The target is a stress-response A/B barrel domain-containing protein from an unclassified Polynucleobacter.

Target sequence: MKSTVANVAGYHHVSIYQLLPTALGASRTENTVKLRNWLNQIVANSPEIIGFELIQGNDSSDSANNILMRVVYRNTDGLAKTRSNPEHQKMMAWFSQVSDSKRMNVDYWVSA

Starting nanobody, numbered sequentially along the chain: EVQLVESGGGLVQAGGSLRLSCVASGINISRNDLAWYRQPPGNERDWVATIDEGSTDYADSVKGRFTVSRDNAKNTLYLQMNSLEPEDTATYYCWDDFLKIWGQGTLVTVSS

Here is the predicted structure of the unmutated complex.
């Protein structure tokens, strides 16, 4: 599989989350759909985001719960703007209730 | 609206005690990693204490004198500060590590 988002020049914020089996009266599958739809709406309204991908782990028992998210910004101001965006904060407040509170992330630059 | 609001700061004599509160709204903080930071006048923001689901940790300068705790029913983070010293004078900030948001701060002034 070939990913072009990983090669986009910019500041890459890569995160891994684990969704709970059930939360807030919904299944992991239902909450994954809600997350994907909400993130797509935020990204569509966020010109500071120049690349985005969400990759769900394979259906093996060890990785099926894991979601990798990559957000590419022009610079670190974009990440700060996303964190102050009220719609993003609202989504994250919901997401904290449907995911494991622990996450792993890495930030790095990709050059043109 | 997602907010963290600190209170309980004030003027206290050296050797005294204060309890700071950070009330969260728009987000359930019960499972999040939370922290207290402080910013002495004219200085950078320094880490003070962290609480997660299973443990607490403290900066060496406050260990044994400060205690971080939370009350999930009140959606509130606390910092109990005992044996206060003039060098504890600072604006104290609440931090939610999942959303990456700060409170507005509460000023603590310790007089000699």
């Amino acid at each position: 599989m070939k990913s072009t988002v990983a090669n986009v020049a910019g500041y890459h914020h890569v995160s891994i989350y684990q969704l709970l089996p059930t939360a807030l009266g919904a299944s992991r599958t239902e909450n994954t759909v809600k997350l994907r739809n909400w993130l797509n709406q935020i990204v569509a309204n966020s010109p500071e985001i120049i690349g985005f991908e969400l990759i769900q782990g394979n259906d093996s028992s060890d990785s099926a719960n894991n979601i990798l998210m990559r957000v590419v910004y022009r610079n670190t101001d974009g990440l700060a703007k996303t964190r102050s965006n009220p719609e993003h904060q609202k989504m994250m407040a919901w997401f904290s209730q449907v995911s494991d509170s622990k996450r792993m992330n890495v930030d790095y630059w990709v050059s043109a | 609206e997602v907010q963290l609001v600190e209170s309980g700061g004030g003027l206290v004599q050296a050797g005294g005690s204060l309890r700071l509160s950070c009330v969260a709204s728009g987000i359930n903080i019960s499972r999040n990693d939370l922290a207290w930071y402080r910013q002495p006048p004219g200085n950078e923001r320094d880490w003070v204490a962290t609480i997660d689901e299973g443990s607490t940790d403290y900066a060496d300068s406050v260990k044994g004198r400060f205690t971080v705790s939370r009350d999930n029913a009140k959606n509130t983070l606390y910092l109990q500060m005992n044996s206060l010293e003039p060098e504890d004078t600072a604006t104290y900030y609440c931090w939610d590590d999942f959303l990456k948001i700060w409170g507005q701060g509460t000023l603590v002034t310790v007089s000699s």

All structures and binding effects here are computed, not measured, and may be mistaken.

Q: With the starting nanobody as the parent sequence, what do N28S in CDR1 and K100R in CDR3 do?

A: The mutant is inferior by the score. Binder position 28 only grazes the target either way. Binder K100 lies against target R83 and near the like charge of R103, and arginine sits close to both positive charges, which may add repulsion.

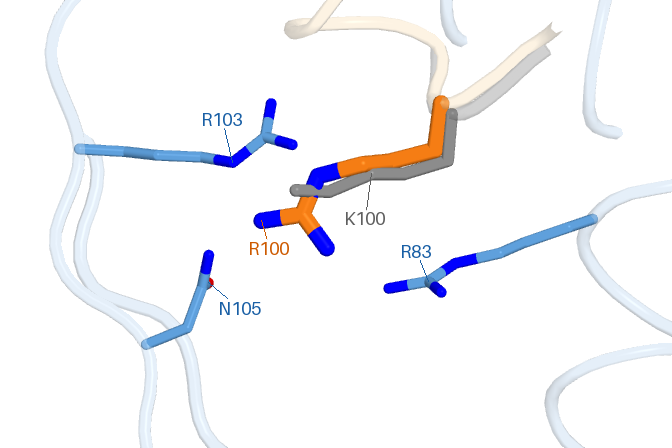
K100R beside target R83, R103 and N105, with the old side chain gray, the new one orange and target residues blue. These views use one predicted model apiece and draw its polar contacts as dashes; a bond that most other predictions lack is treated as absent in the text.

Q: What about G26F and I27L, both in CDR1?

A: The pair is predicted to weaken binding. In the parent sequence, G26 skims target A93 and I27 rests on it. The mutant cannot be placed reliably, so contacts cannot say which replacement matters.

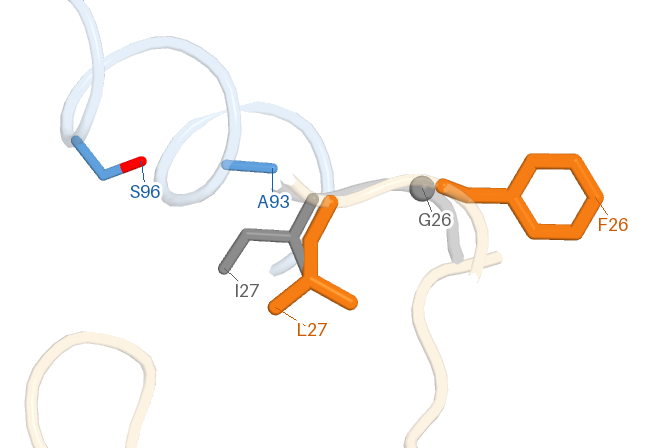
G26F and I27L overlaid on the parent pose, near target A93 and S96.

Q: What happens with K100E in CDR3?

A: Predicted affinity rises. Where lysine faced a like charge, glutamate forms salt bridges with target R83 and R103 and a hydrogen bond to target H13. Binder D97 also gains a salt bridge to R103, though binder F98 loses its backbone hydrogen bond there. An acid appears to suit this basic patch, and the mutant becomes the parent sequence.

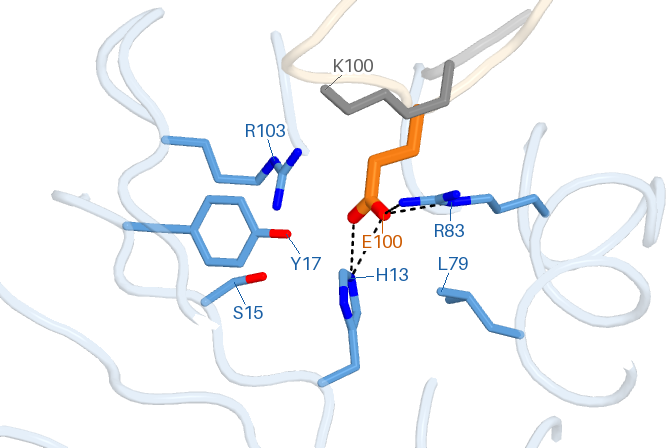
K100E among target H13, R83 and R103.

Q: How do L99V and I101L fare together in CDR3?

A: They come out ahead in the prediction, and both are carried forward. Binder position 99 still leans on target M92, and position 101 on target Q89. With the same partners before and after, the contacts explain little, and neither replacement can take the credit alone.

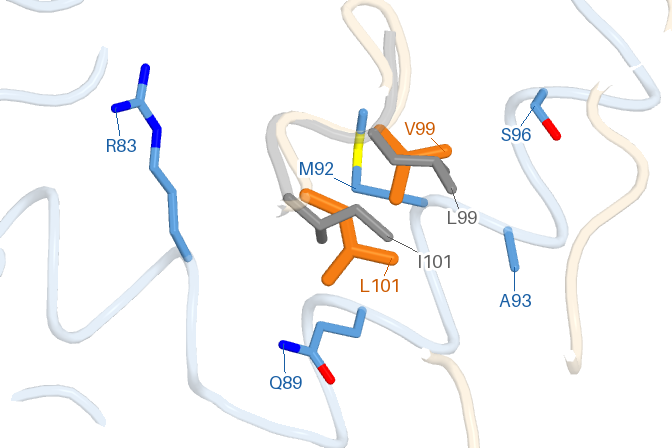
L99V and I101L near target Q89 and M92.

Q: What does E100N do in CDR3?

A: Predicted affinity falls sharply. Asparagine still touches target R83, but both salt bridges and the hydrogen bond to target H13 disappear, as does binder L101's contact with target Q89. A shorter, neutral side chain apparently cannot stand in for the carboxylate.

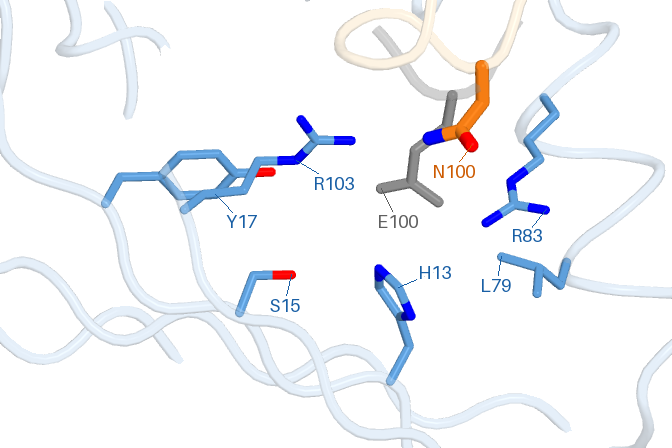
E100N facing target H13, R83 and R103.

Q: And D52M in CDR2 with V99A in CDR3?

A: This mutant comes out behind in the prediction. Methionine gives up D52's salt bridge to target K102, and binder D33 loses its own bridge to that lysine. Alanine hardly reaches target M92, which valine covered. Either loss could contribute.

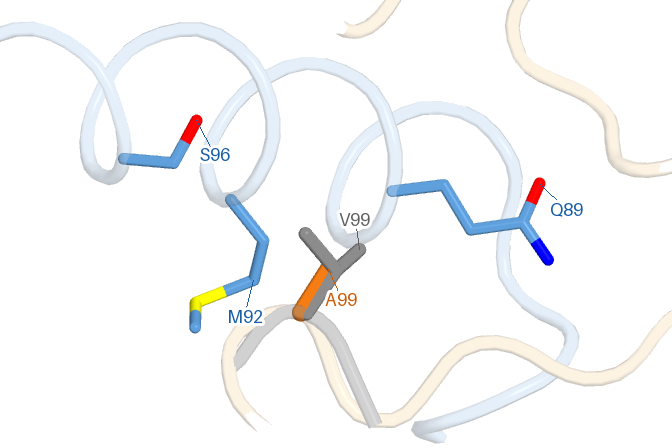
V99A near target Q89, M92 and S96.

Q: What follows from R31L in CDR1 plus E100Q in CDR3?

A: They are predicted to destabilize the complex greatly, and no dependable pose emerges. Leucine cannot make R31's side-chain hydrogen bonds to the backbone of target S96 and S99. Glutamine keeps glutamate's length but lacks the charge that paired with target R83 and R103. The two effects cannot be separated.

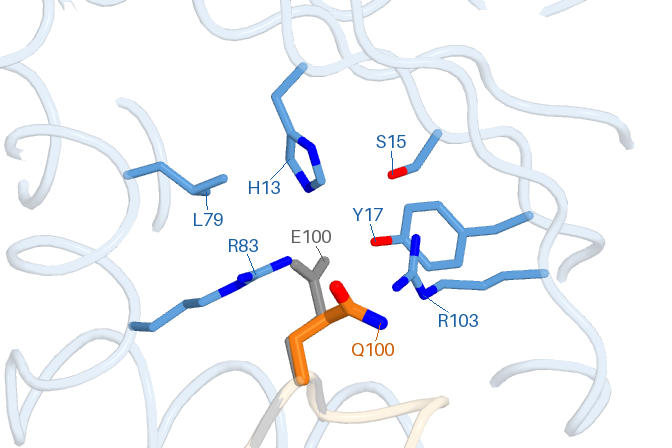
E100Q overlaid on the parent pose, beside target H13, R83 and R103.

Q: What does D52K do in CDR2?

A: Predicted affinity is about unchanged, and the parent sequence stays. The salt bridge to target K102 goes, and lysine finds no lasting partner. That bridge therefore seems dispensable, which suggests the earlier D52M and V99A mutant suffered more from the alanine or from losing binder D33's bridge.

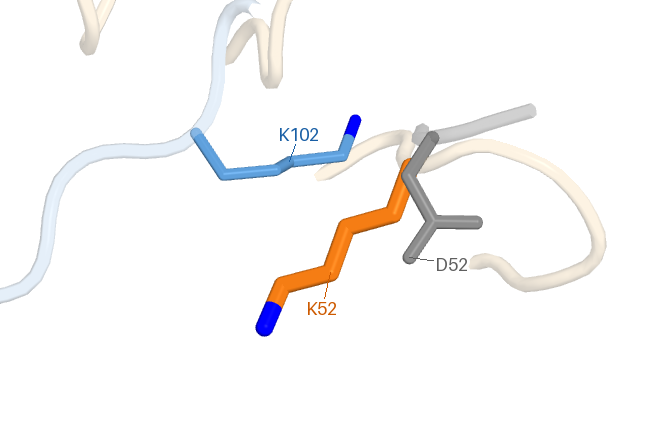
D52K near target K102.

Q: How about R31I in CDR1 with D97P in CDR3?

A: The mutant is far inferior by the score, and its placement is uncertain. Isoleucine cannot reproduce R31's side-chain hydrogen bonds to the target. Binder D97 held target R103 through a salt bridge and a backbone hydrogen bond, whereas proline has no charge or backbone NH and restricts the loop. Either replacement could be responsible.

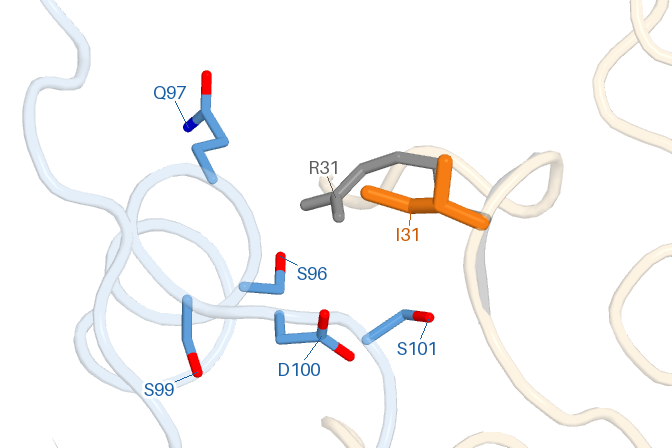
R31I overlaid on the parent pose, near target S96, S99 and S101.

Q: What is the effect of I27T in CDR1?

A: It is predicted to weaken binding. Threonine still meets target A93, so no lost partner explains the result. A smaller, more polar side chain may simply cover alanine's methyl group less well.

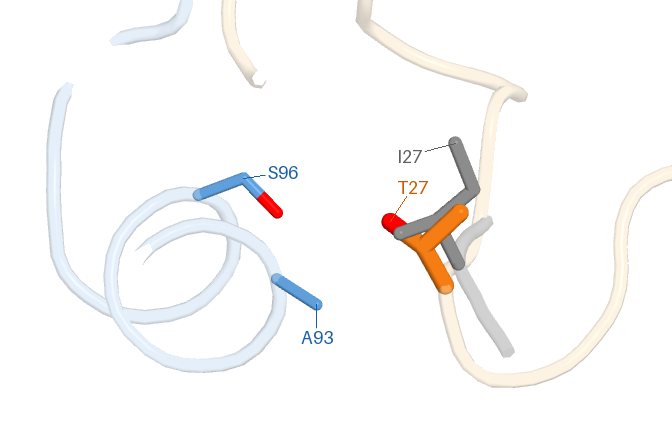
I27T beside target A93 and S96.

Q: Where do W95Y and E100A in CDR3 leave the nanobody?

A: It comes out far behind in the prediction. Binder W95 brushed target R83 and R103, and tyrosine brushes only R103. Alanine keeps contact with R83 but forfeits both salt bridges and the hydrogen bond to target H13. Given E100N, the missing acid is the likelier cause.

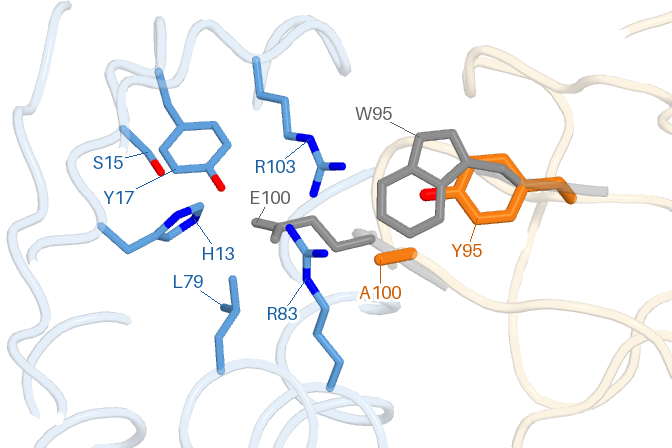
W95Y and E100A near target H13, R83 and R103.

Q: What of V99I and E100G, also in CDR3?

A: Predicted affinity falls steeply, and the mutant has no trustworthy pose. Isoleucine adds one carbon where valine met target M92, while glycine removes the whole side chain that engaged target H13, R83 and R103. The glycine probably dominates, so little is learned about isoleucine.

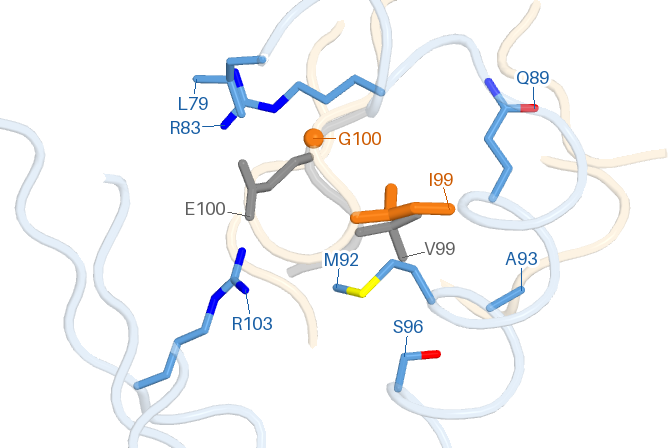
V99I and E100G near target R83, M92 and R103.

Q: How does F98H in CDR3 fare?

A: It is predicted to destabilize the complex severely, leaving the binding mode unresolved. Binder F98 nestles among target Y17, M92, F95, S96, S99 and S101. Histidine is also aromatic, but smaller and more polar, so this partly hydrophobic pocket seems to need more than just a ring.

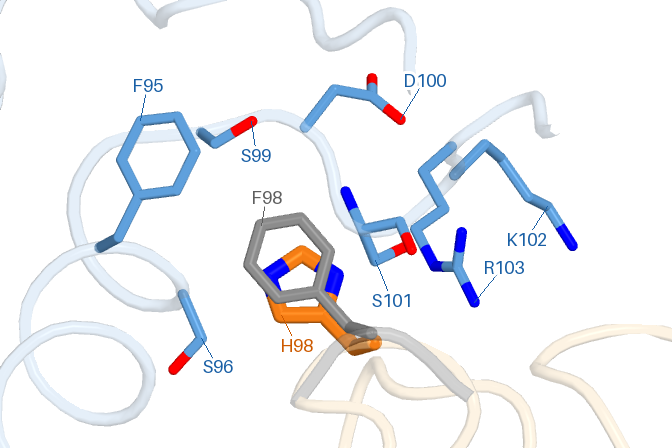
F98H overlaid on the parent pose, among target F95, S96, S99 and S101.

Q: What happens when I27L is paired with N32H in CDR1?

A: The mutant is superior by the score and becomes the parent sequence. Leucine rests on target A93 as isoleucine did, and histidine, like asparagine, only skims target S96 and S101. The new contacts arise elsewhere: binder V2 with target A93, binder W95 with target R83, and binder F98 with target K102. The interface may settle slightly differently, though neither replacement is isolated. Since leucine is tolerated here, G26F looks the likelier problem in its earlier pairing.

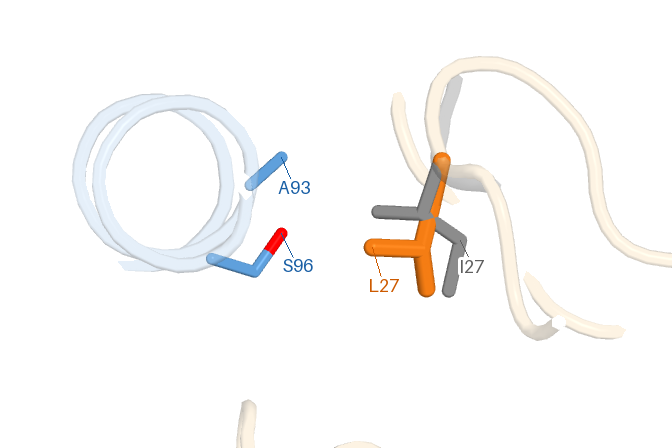
I27L beside target A93 and S96.

Q: What does E100T do in CDR3?

A: It is predicted to weaken binding greatly. Threonine still touches target R83 and R103, but without the salt bridges or the hydrogen bond to target H13. Binder H32 gains a hydrogen bond to target S96, which apparently cannot make up for the lost charge.

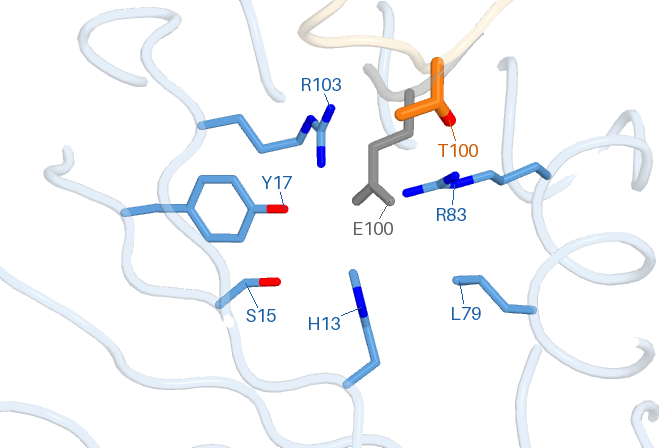
E100T facing target H13, R83 and R103.

Q: And R31H in CDR1 together with E100Y in CDR3?

A: The pair comes out well behind in the prediction. Histidine preserves R31's backbone hydrogen bond to target S101. Tyrosine lies against target R83 and R103 and hydrogen-bonds to target R103 and N105, but it makes no salt bridge. As with the other neutral residues here, the absent charge is the probable cause, although R31H may contribute.

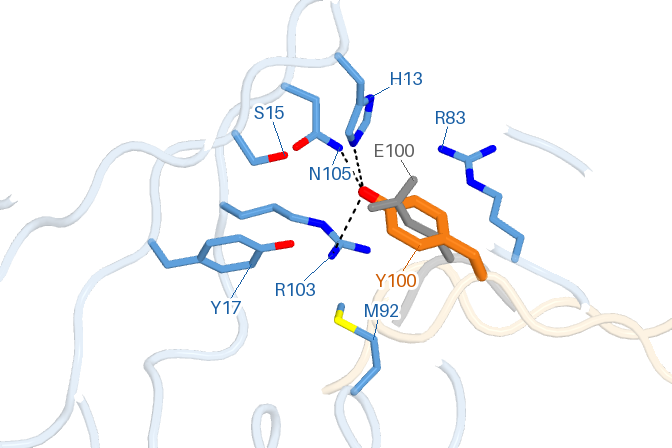
E100Y among target H13, R83, R103 and N105.

Q: What comes of G26P in CDR1 with F98Y in CDR3?

A: Predicted affinity drops a long way. Proline loses glycine's faint contact with target A93. Tyrosine hydrogen-bonds to target S99 and the backbone of target D100, but leaves target M92 and F95, and binder D33's salt bridge to target K102 breaks. The hydroxyl may draw the ring away from its hydrophobic partners, though proline could also distort CDR1.

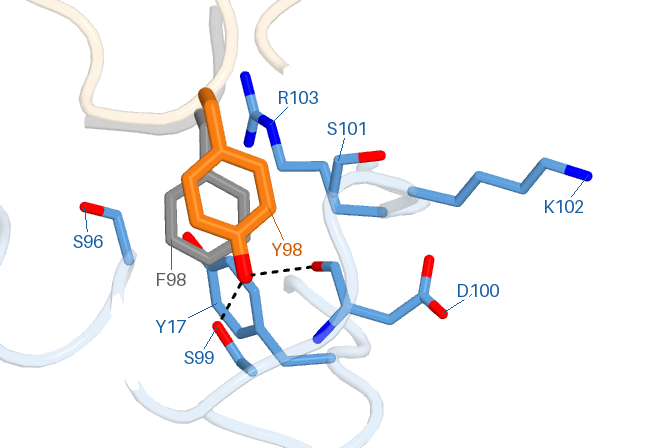
F98Y among target Y17, S99, D100 and S101.

Q: How do H32R in CDR1 and F98Q in CDR3 perform?

A: The mutant is much inferior by the score, with no reliable docking. Binder H32 had only glancing contact with target S96 and S101, whereas glutamine replaces the ring that sat against target Y17, M92 and F95. Losing that ring is the more plausible cause, though arginine is not tested alone.

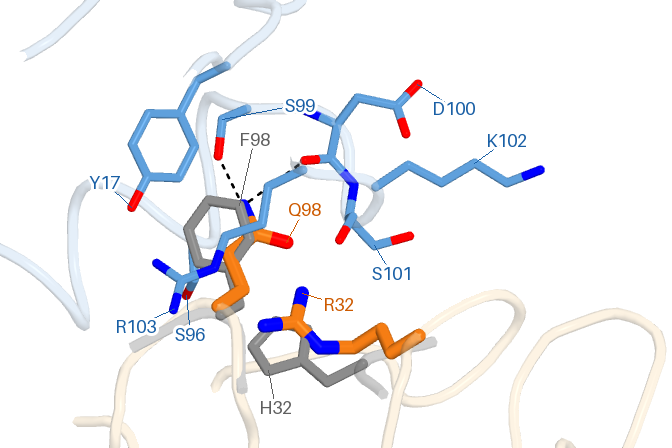
H32R and F98Q near target Y17, S96 and S101.

Q: What about L27A in CDR1 with F98R in CDR3?

A: Together they are predicted to destabilize the complex strongly, and the pose is uncertain. Alanine shortens the side chain that covered target A93. Arginine would bring a positive charge into the phenylalanine's pocket, close to target K102 and R103. Both changes could hurt.

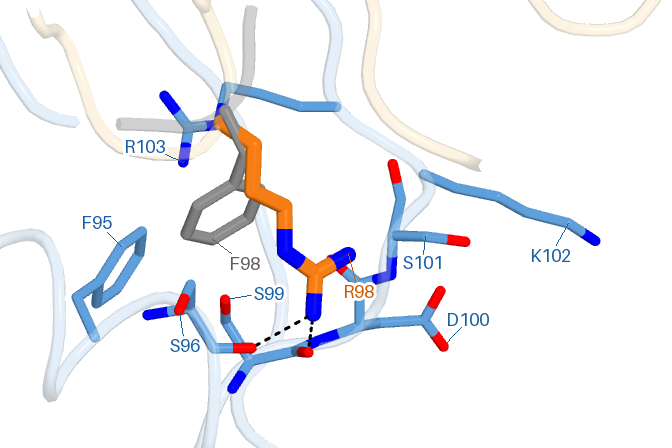
F98R overlaid on the parent pose, near target F95, K102 and R103.

The best design overall carries I27L, N32H, L99V, K100E and I101L. It is far superior to the starting nanobody by the score, and its interface is predicted with confidence.

Final sequence: EVQLVESGGGLVQAGGSLRLSCVASGLNISRHDLAWYRQPPGNERDWVATIDEGSTDYADSVKGRFTVSRDNAKNTLYLQMNSLEPEDTATYYCWDDFVELWGQGTLVTVSS

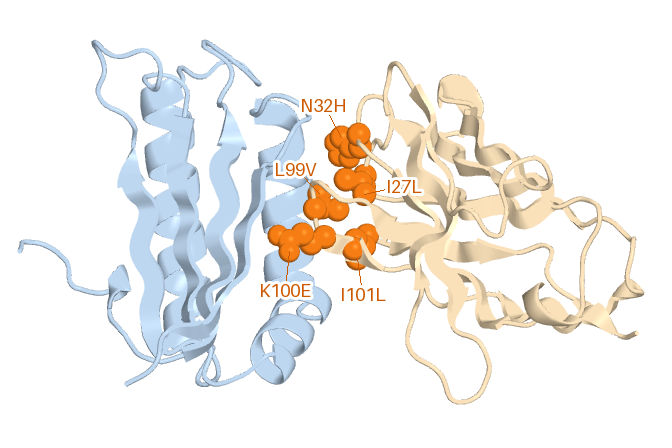
The whole final complex, with the target pale blue, the binder pale orange and the side chains that differ from the start as orange spheres.

Against this target, the predictions favor an interface built on two CDR3 positions. Binder position 100 wants glutamate, pairing with target R83 and R103 and hydrogen-bonding to target H13. Binder position 98 wants phenylalanine, seated against target Y17, M92 and F95. Every mutant that gives up either residue falls far behind in the prediction, even when it gains hydrogen bonds.

Around these, the predictions favor aliphatic side chains on the target's helical surface: binder L27 on target A93, binder V99 on target M92 and binder L101 on target Q89. Binder D97 and D33 add salt bridges to target R103 and K102 respectively, while the bridge from binder D52 appears optional. Binder G26, R31 and D97 are reasonable to keep, although each is changed only alongside another replacement. The predictions argue against neutral or positive residues at binder position 100, polar ones at 98, and smaller side chains at 27 and probably 99.